The target is bacterial holo-[acyl-carrier-protein] synthase.

Target sequence: MAIYGVGIDLIRVERIRELFNKSPEKAMKRLFTGQECDYCLKKRDPAPCFAMRFSAKEAFAKALGTGIGKDVGWKDVEVVPDNLGKPEIRLSKKLREYCLQHGIISWHLSLTDDGEYGAALVVLEKREEKD

Starting nanobody, numbered sequentially along the chain: QVQLVESGGGLVQAGGSLRLSCAASESISSFNMMGWFRQAPGPEREFVATISTKDDSTYYRNSVKGRFTISRDNAKNTVYLQMNNMKPEDTAVYYCAAWGKGPRRGGFKWPYWGQGTQVTVSS

Structure prediction before any mutation:
């Protein structure tokens, strides 16, 4: 097992509140998937939930080495809970194919927040080379 | 003490229409955004539609786009959900939600919820 890259991102939750207070429709349309909006909007305070999703997308792009842009869009990285409620990354078809072409076979996510800040850690694994 | 009261639910045949209303206890222009969620038996509550009170921008769940329309009437302090061409999969309890403006109203922090209204679509 080998590491392709690691990304970490820290965000102020207040930055997300400011985006939504200005234009919630634009924030949701541009930055988050329908499933992410569905999950976060039902929370008592949705802003930490969105902040961690925002941070996860940033962390993924950092681990990949590209940043968010034309090749990796905000909605290409989706955070969804698994059967036990653990947050996991789901990739768009385009981004998943990009990762596989570069030998990236697994991606791992950890999220945390304290109400004022949210943070995400992403680890990308690659195929081991044969000797 | 914000109160949201949904009405207009009921039984409808597939292909039919219903209009839900959400009456707010204060001016809806005092909120940042209002919207509708629904909960079918079993799965979690899901997003349906939102409307920005700033510029009336709307956002819809993909499965209801083109069939459902969210709108508002400031004079009546009411948000509507017009549901057309209804399908059995639209069967759920529908909830109104509202998000306050600025720090005095919790900002984006605390949505207010209604009690819900049942919608049943028979095949």
């Amino acid at each position: 097992m080998a590491i392709y890259g690691v990304g970490i991102d820290l965000i102020r939750v207040e930055r997300i509140r400011e985006l939504f207070n200005k234009s919630p429709e634009k924030a949701m349309k541009r930055l988050f998937t329908g499933q992410e909006c569905d999950y976060c909007l039902k929370k008592r305070d949705p802003a930490p939930c969105f902040a961690m999703r925002f941070s996860a997308k940033e962390a993924f792009a950092k681990a990949l080495g590209t940043g968010i842009g034309k090749d990796v869009g905000w909605k290409d990285v989706e955070v969804v809970p698994d059967n036990l409620g653990k947050p996991e990354i789901r990739l768009s078809k385009k981004l998943r194919e990009y990762c596989l072409q570069h030998g990236i076979i697994s991606w791992h996510l950890s999220l945390t927040d304290d109400g004022e800040y949210g943070a995400a850690l992403v680890v990308l694994e690659k195929r081991e080379e044969k000797d | 003490q914000v109160q949201l009261v949904e009405s207009g639910g009921g039984l409808v045949q597939a292909g039919g229409s219903l209009r839900l209303s959400c009456a707010a206890s204060e001016s809806i222009s005092s909120f940042n955004m209002m919207g509708w969620f629904r909960q079918a038996p079993g799965p979690e509550r899901e997003f349906v539609a939102t409307i920005s009170t700033k510029d009336d921008s709307t956002y819809y769940r993909n499965s209801v786009k083109g069939r459902f329309t969210i709108s508002r009437d400031n004079a009546k302090n009411t948000v509507y959900l017009q549901m057309n061409n209804m399908k059995p999969e639209d069967t759920a309890v529908y909830y109104c939600a509202a998000w306050g403006k600025g720090p005095r109203r919790g900002g984006f922090k605390w949505p207010y919820w209604g009690q819900g209204t049942q919608v049943t679509v028979s095949s």

Every structure described here, and every gain, loss or lack of change, is computed rather than measured.

## Candidate 1

S57D+F108W is predicted to be deleterious relative to the starting design, which remains the reference. There, binder Ser57 in CDR2 rests against target Glu25, while Phe108 in CDR3 sits in a hydrophobic patch formed by target Phe20, Leu41, Pro46, Ala47 and Phe50. The edits add a negative charge and enlarge the ring, but the candidate cannot be placed reliably on the target, so its contacts offer no explanation.

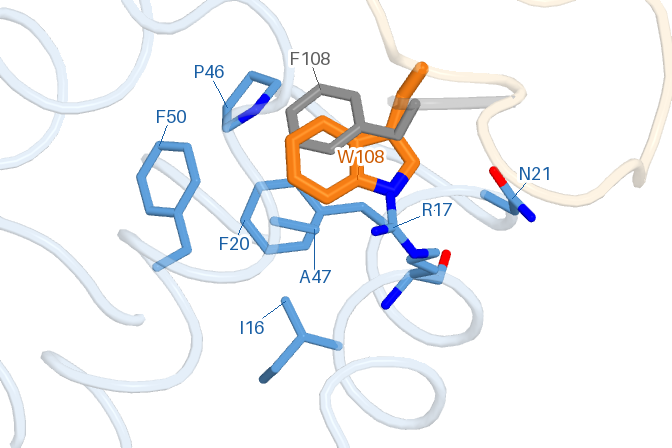
F108W near target Phe20, Pro46, Ala47 and Phe50, with the old side chain gray, the new one orange and target residues blue. Throughout, dashed lines are the polar contacts of just the one model drawn; some don't hold up in repeat predictions, and the text doesn't count them.

## Candidate 2

N32D+K54R+F108Y gives a large predicted loss and is dropped. In the reference, binder Asn32 in CDR1 hydrogen-bonds to target Asn21 and the Phe20 backbone, and Lys54 in CDR2 only grazes target Lys22. No dependable model of the new complex emerges. A carboxylate near the target backbone or a hydroxyl in the hydrophobic patch could be costly to bury, though neither effect is isolated.

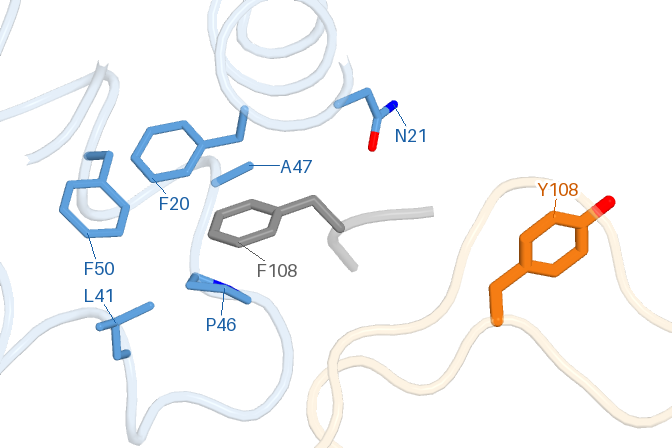
F108Y laid onto the reference pose, beside target Phe20, Leu41, Pro46 and Phe50.

## Candidate 3

Y59G+F108N+P111L is predicted to diminish binding sharply, and the reference stands. Binder Tyr59 in CDR2 lies against target Met28, while Pro111 in CDR3 skims target Leu41, Lys43 and Arg44. The candidate's placement is uncertain, but removing the rings at both 59 and 108 plausibly strips away much of the nonpolar surface that meets the target.

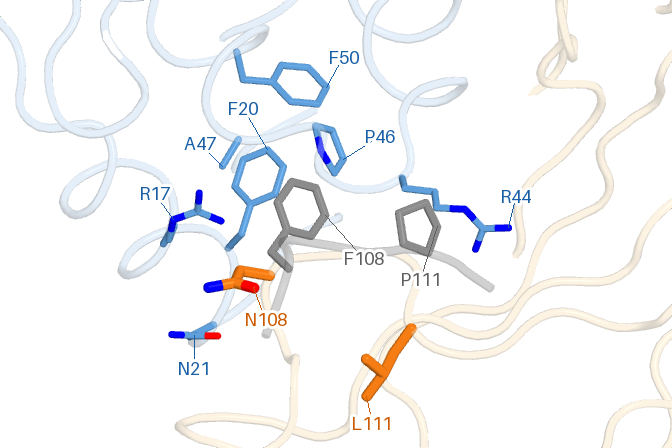
F108N and P111L with target Phe20, Arg44, Pro46 and Phe50.

## Candidate 4

For Y59D+K109E the prediction is strongly deleterious, so neither edit is kept. In the reference, binder Tyr59 touches target Met28, and Lys109 in CDR3 touches target Asp45. The new contacts cannot be assigned with confidence. Charge repulsion is one possible cause, since the edits would put acids near target Glu25 and Asp45, and aspartate is also a poor partner for methionine.

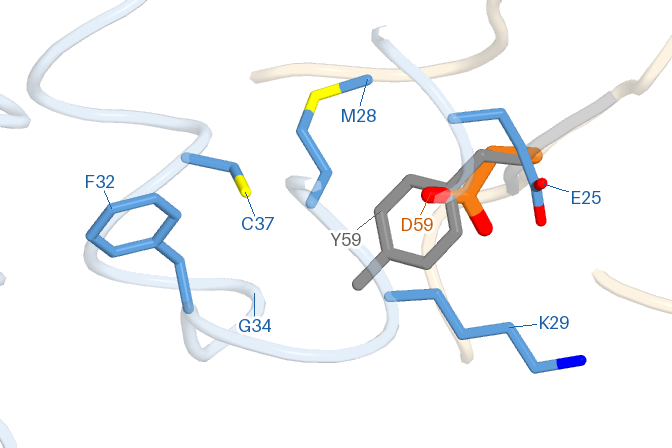
Y59D laid onto the reference pose, near target Glu25, Met28 and Lys29.

## Candidate 5

N32L+F108W+K109Q is predicted to boost binding and becomes the reference. At binder position 32, leucine gives up the hydrogen bonds to target Phe20 and Asn21 and leans on Pro24. Binder Trp108 keeps the old ring's contacts with target Phe20, Leu41, Pro46 and Phe50, though not Ala47. Binder Gln109 leaves target Asp45 and just brushes Arg44.

A better nonpolar fit may account for the gain, but the credit belongs to the set. F108W also appears in the first candidate, so the accompanying edits evidently matter.

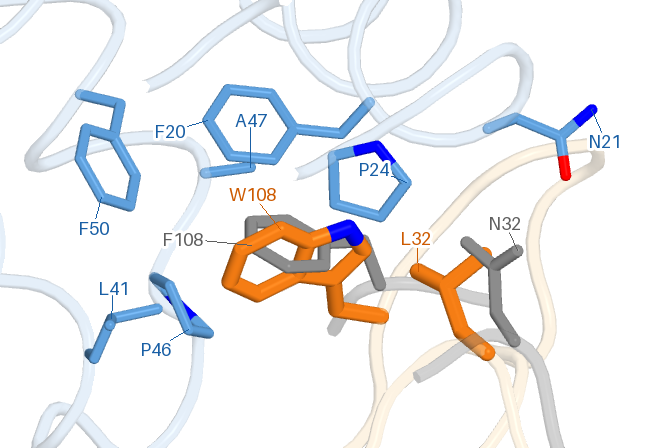
F108W and N32L with target Phe20, Asn21, Pro24, Leu41 and Pro46.

## Candidate 6

A predicted gain follows from S57D+Y59L, and both edits are carried forward. Binder Asp57 stays against target Glu25, as serine does, and adds a salt bridge to Lys29. Binder Leu59 covers the same target residues as Tyr59 in the reference: Glu25, Met28 and Lys29. Elsewhere, binder Phe47 loses touch with target Asp38.

The new charge pair is a plausible contributor, with leucine preserving the nonpolar contact next to it. S57D is also part of the first candidate's predicted loss, so it does not guarantee a gain.

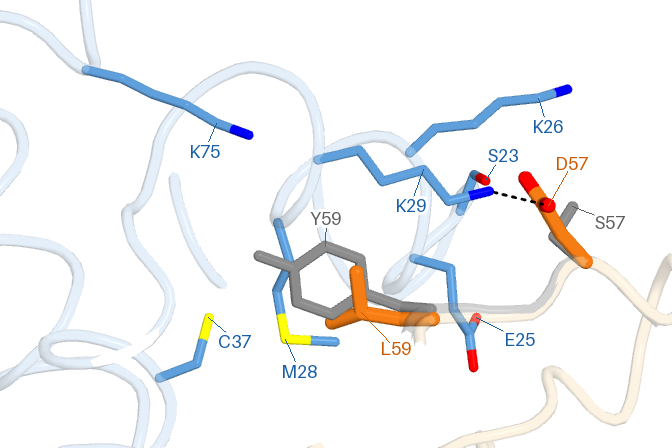
Y59L and S57D with target Glu25, Lys26, Met28 and Lys29.

## Candidate 7

W99L+P103G is predicted to be neutral, leaving the reference unchanged. In CDR3, Trp99 contacts target Leu41 and hydrogen-bonds to its backbone, whereas Leu99 meets target Pro46. Binder position 103 has no lasting target contact with either side chain.

The surrounding interface shifts. Binder Phe47 gains target Asp38 and Leu41, and binder Leu59 gains target Cys37. Meanwhile, binder Phe37 and Arg45 release target Lys42, and binder Trp110 no longer rests on target Arg44. These exchanges may roughly cancel.

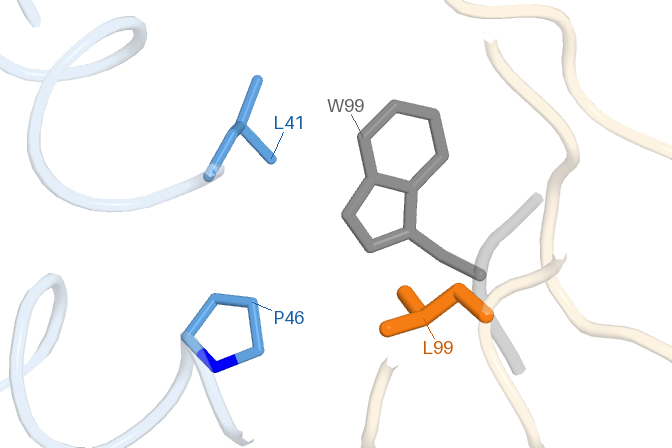
W99L beside target Leu41 and Pro46.

## Candidate 8

T50N+L59V brings a large predicted loss and is set aside. In the reference, Thr50 in CDR2 hydrogen-bonds to target Glu25, and binder Leu59 spans target Glu25, Met28 and Lys29. The candidate has no trustworthy bound arrangement. Valine may be too short to cover that surface, and asparagine may not reproduce the geometry of the threonine hydroxyl.

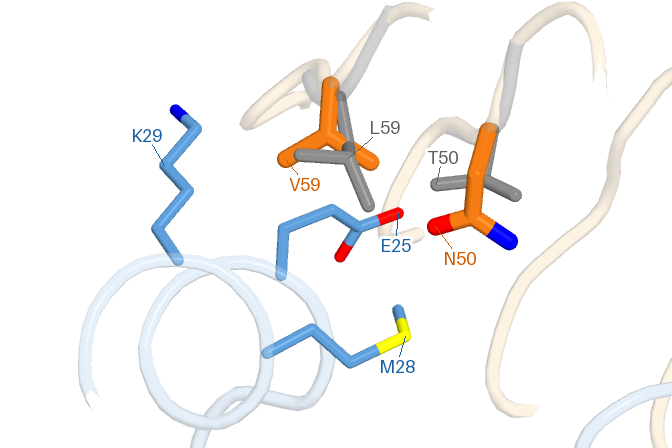
L59V and T50N laid onto the reference pose, with target Glu25, Met28 and Lys29.

## Candidate 9

S52H+K54S is predicted to be strongly deleterious, and the reference holds. In CDR2, Ser52 makes a backbone hydrogen bond with target Glu25, and Lys54 donates one to the backbone of target Asn21. What replaces them is unresolved. Histidine could crowd the loop's close approach to the target helix, while serine at 54 probably lacks the reach of lysine.

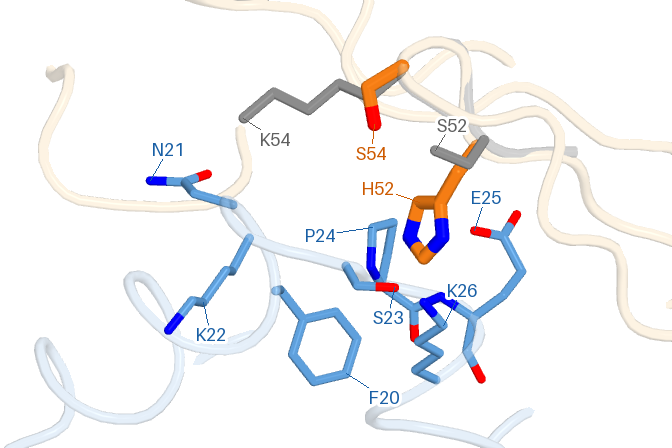
S52H and K54S laid onto the reference pose, along target Asn21, Pro24 and Glu25.

## Candidate 10

With T50E+D57I, binding is predicted to diminish greatly, so the pair is discarded. The edits remove the binder's Thr50 hydroxyl, which bonds to target Glu25, and its Asp57 carboxylate, which pairs with target Lys29. Although no reliable complex is obtained, a charge mismatch is a reasonable inference: Glu50 would face another acid, and isoleucine cannot form a salt bridge.

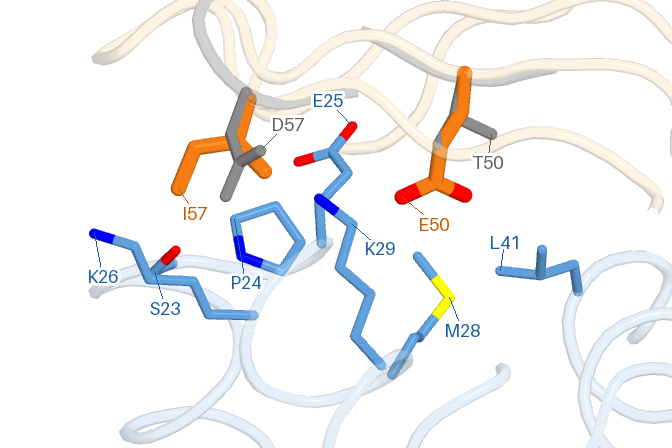
D57I and T50E laid onto the reference pose, near target Glu25, Lys26 and Lys29.

## Candidate 11

W99L+P111A is predicted to be strongly beneficial and becomes the reference. Binder Leu99 again trades the tryptophan's interactions with target Leu41 for contact with Pro46. Binder Ala111 only grazes target Arg44, which the proline presses against. Binder Phe47 moves from target Cys37 to Asp38 and Leu41, binder Ser52 gains target Pro24, and binder Phe37 and Arg45 let go of target Lys42.

On the same reference, W99L+P103G is predicted to be neutral, so the partner edit makes the difference. Alanine at 111 may let CDR3 settle more favorably around Leu99, but P111A is not tested alone, and the contacts do not explain the size of the gain.

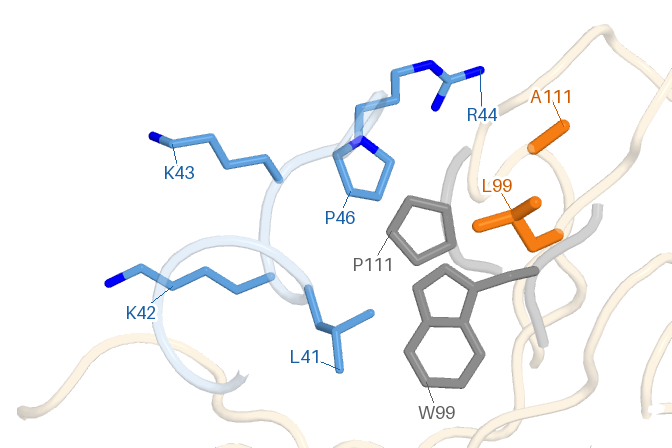
W99L and P111A with target Leu41, Lys42, Arg44 and Pro46.

## Candidate 12

A large predicted loss accompanies S52R+L59Y+W108F, which is not kept. Binder Arg52 still touches target Pro24 but lacks the serine's backbone hydrogen bond to Glu25. Binder Tyr59 retains target Met28 and Cys37 and adds Leu41, while leaving Glu25 and Lys29. Binder Phe108 stays against target Arg17, Phe20, Pro46 and Ala47, exchanging the tryptophan's hydrogen bond to Asn21 for a backbone bond with Arg17.

Binder Thr50 and Ile51 also lose their hydrogen bonds to target Glu25. The loss of this CDR2 network is a likely cause, even though an unfavorable approach of binder Asp55 to the same glutamate disappears too.

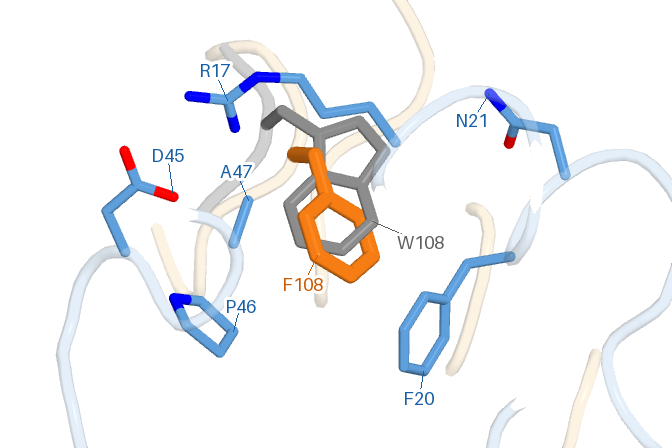
W108F among target Arg17, Phe20, Asn21, Pro46 and Ala47.

## Candidate 13

T58H+W110M is predicted to diminish binding severely, and the reference is retained. Thr58 in CDR2 makes a backbone hydrogen bond with target Lys29. Trp110 in CDR3 lies on target Pro46, hydrogen-bonds to the Leu41 backbone and pairs main chain to main chain with Arg44. The candidate's position is too uncertain to read. Methionine has neither the broad ring nor the hydrogen-bond donor of an indole, which could matter, though His58 may also contribute.

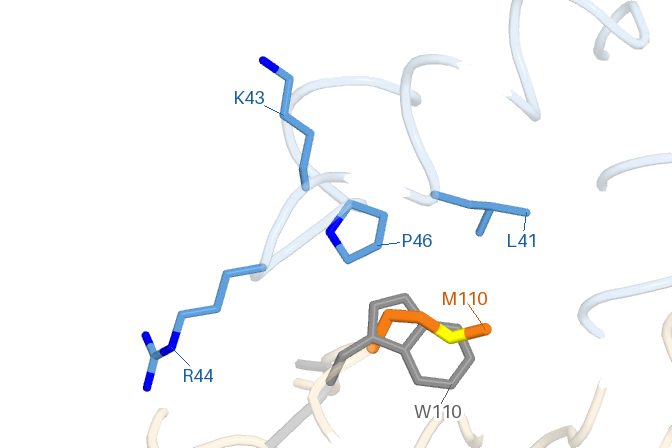
W110M beside target Leu41, Lys43, Arg44 and Pro46.

## Candidate 14

S52A+D57E is predicted to be deleterious and is dropped. Binder Ala52 preserves both the contact with target Pro24 and the backbone bond to Glu25. In the reference, binder Asp57 touches target Glu25 and forms salt bridges with Lys26 and Lys29. The longer Glu57 leaves Glu25, lies against Lys26 and keeps only the Lys29 bridge.

Elsewhere, binder Arg61 stops resting on target Asp38, binder Trp108 gains a backbone bond with target Arg17, and binder Asp55 is no longer close to target Glu25. The missing Lys26 bridge suggests that aspartate's length fits better, but a cost from Ala52 cannot be excluded.

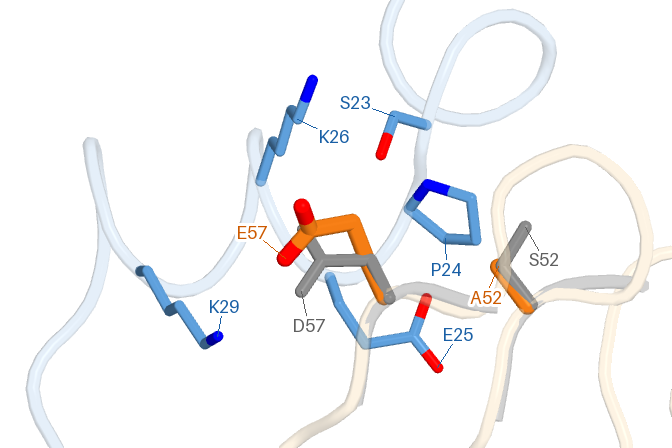
D57E and S52A with target Pro24, Glu25, Lys26 and Lys29.

## Candidate 15

I51L+S52I+L99N yields a large predicted loss, so the reference stays. In CDR2, Ile51 and Ser52 both make backbone hydrogen bonds with target Glu25, and the serine also touches target Pro24. Binder Leu99 meets target Pro46. Modelling gives no convincing placement for the candidate. A branched side chain at 52 might displace the loop, and asparagine at 99 would be a polar partner for a nonpolar ring.

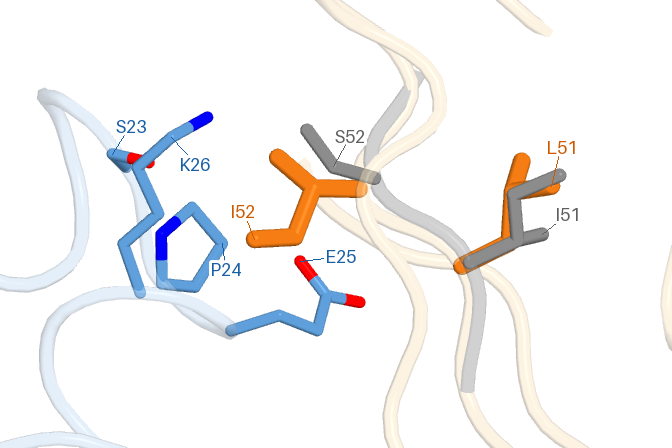
S52I and I51L laid onto the reference pose, near target Ser23, Pro24, Glu25 and Lys26.

## The resulting design

Candidate 11 is the best design overall. It carries N32L+S57D+Y59L+W99L+F108W+K109Q+P111A, with a large predicted gain over the start and a confidently modelled interface.

Final sequence: QVQLVESGGGLVQAGGSLRLSCAASESISSFLMMGWFRQAPGPEREFVATISTKDDDTLYRNSVKGRFTISRDNAKNTVYLQMNNMKPEDTAVYYCAALGKGPRRGGWQWAYWGQGTQVTVSS

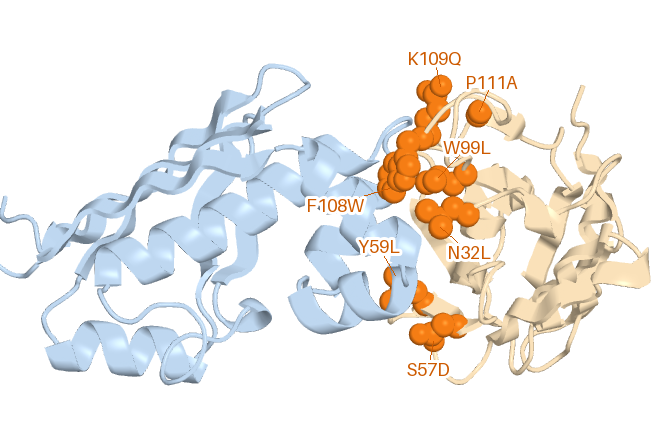
The whole final complex, with the target pale blue, the binder pale orange and the side chains that differ from the start as orange spheres.

## What this target wants from a binder

The predictions favor a CDR2 that fits closely against the charged helix bearing target Glu25, Lys26 and Lys29. Binder Thr50 and the backbone at 51 and 52 hydrogen-bond to the glutamate, with a small serine preferred at 52. Binder Asp57 pairs with both lysines, supported by Asp55 and the Thr58 backbone. Beside this network, medium-sized nonpolar side chains, binder Leu32, Met33 and Leu59, cover target Pro24 and Met28.

In CDR3, the predictions favor large aromatics that can also donate hydrogen bonds: Trp108 against target Phe20, Pro46 and Ala47 while bonding to Asn21, and Trp110 against target Pro46 while bonding to the Leu41 backbone. Binder Leu99 and Ala111 are favored as a pair, and the uncharged Gln109 lies against target Arg44 and Asp45. The framework also takes part, with Phe47 on target Asp38 and Leu41, Glu44 paired with target Lys42, and Arg61 with target Asp38.

The predictions disfavor combinations that put bulk at binder position 52, replace Thr50 or Trp110, shorten or charge the side chain at 59, lengthen or neutralize Asp57, or put asparagine at 99 or 108. Because every candidate combines edits, each preference for a single position remains an inference.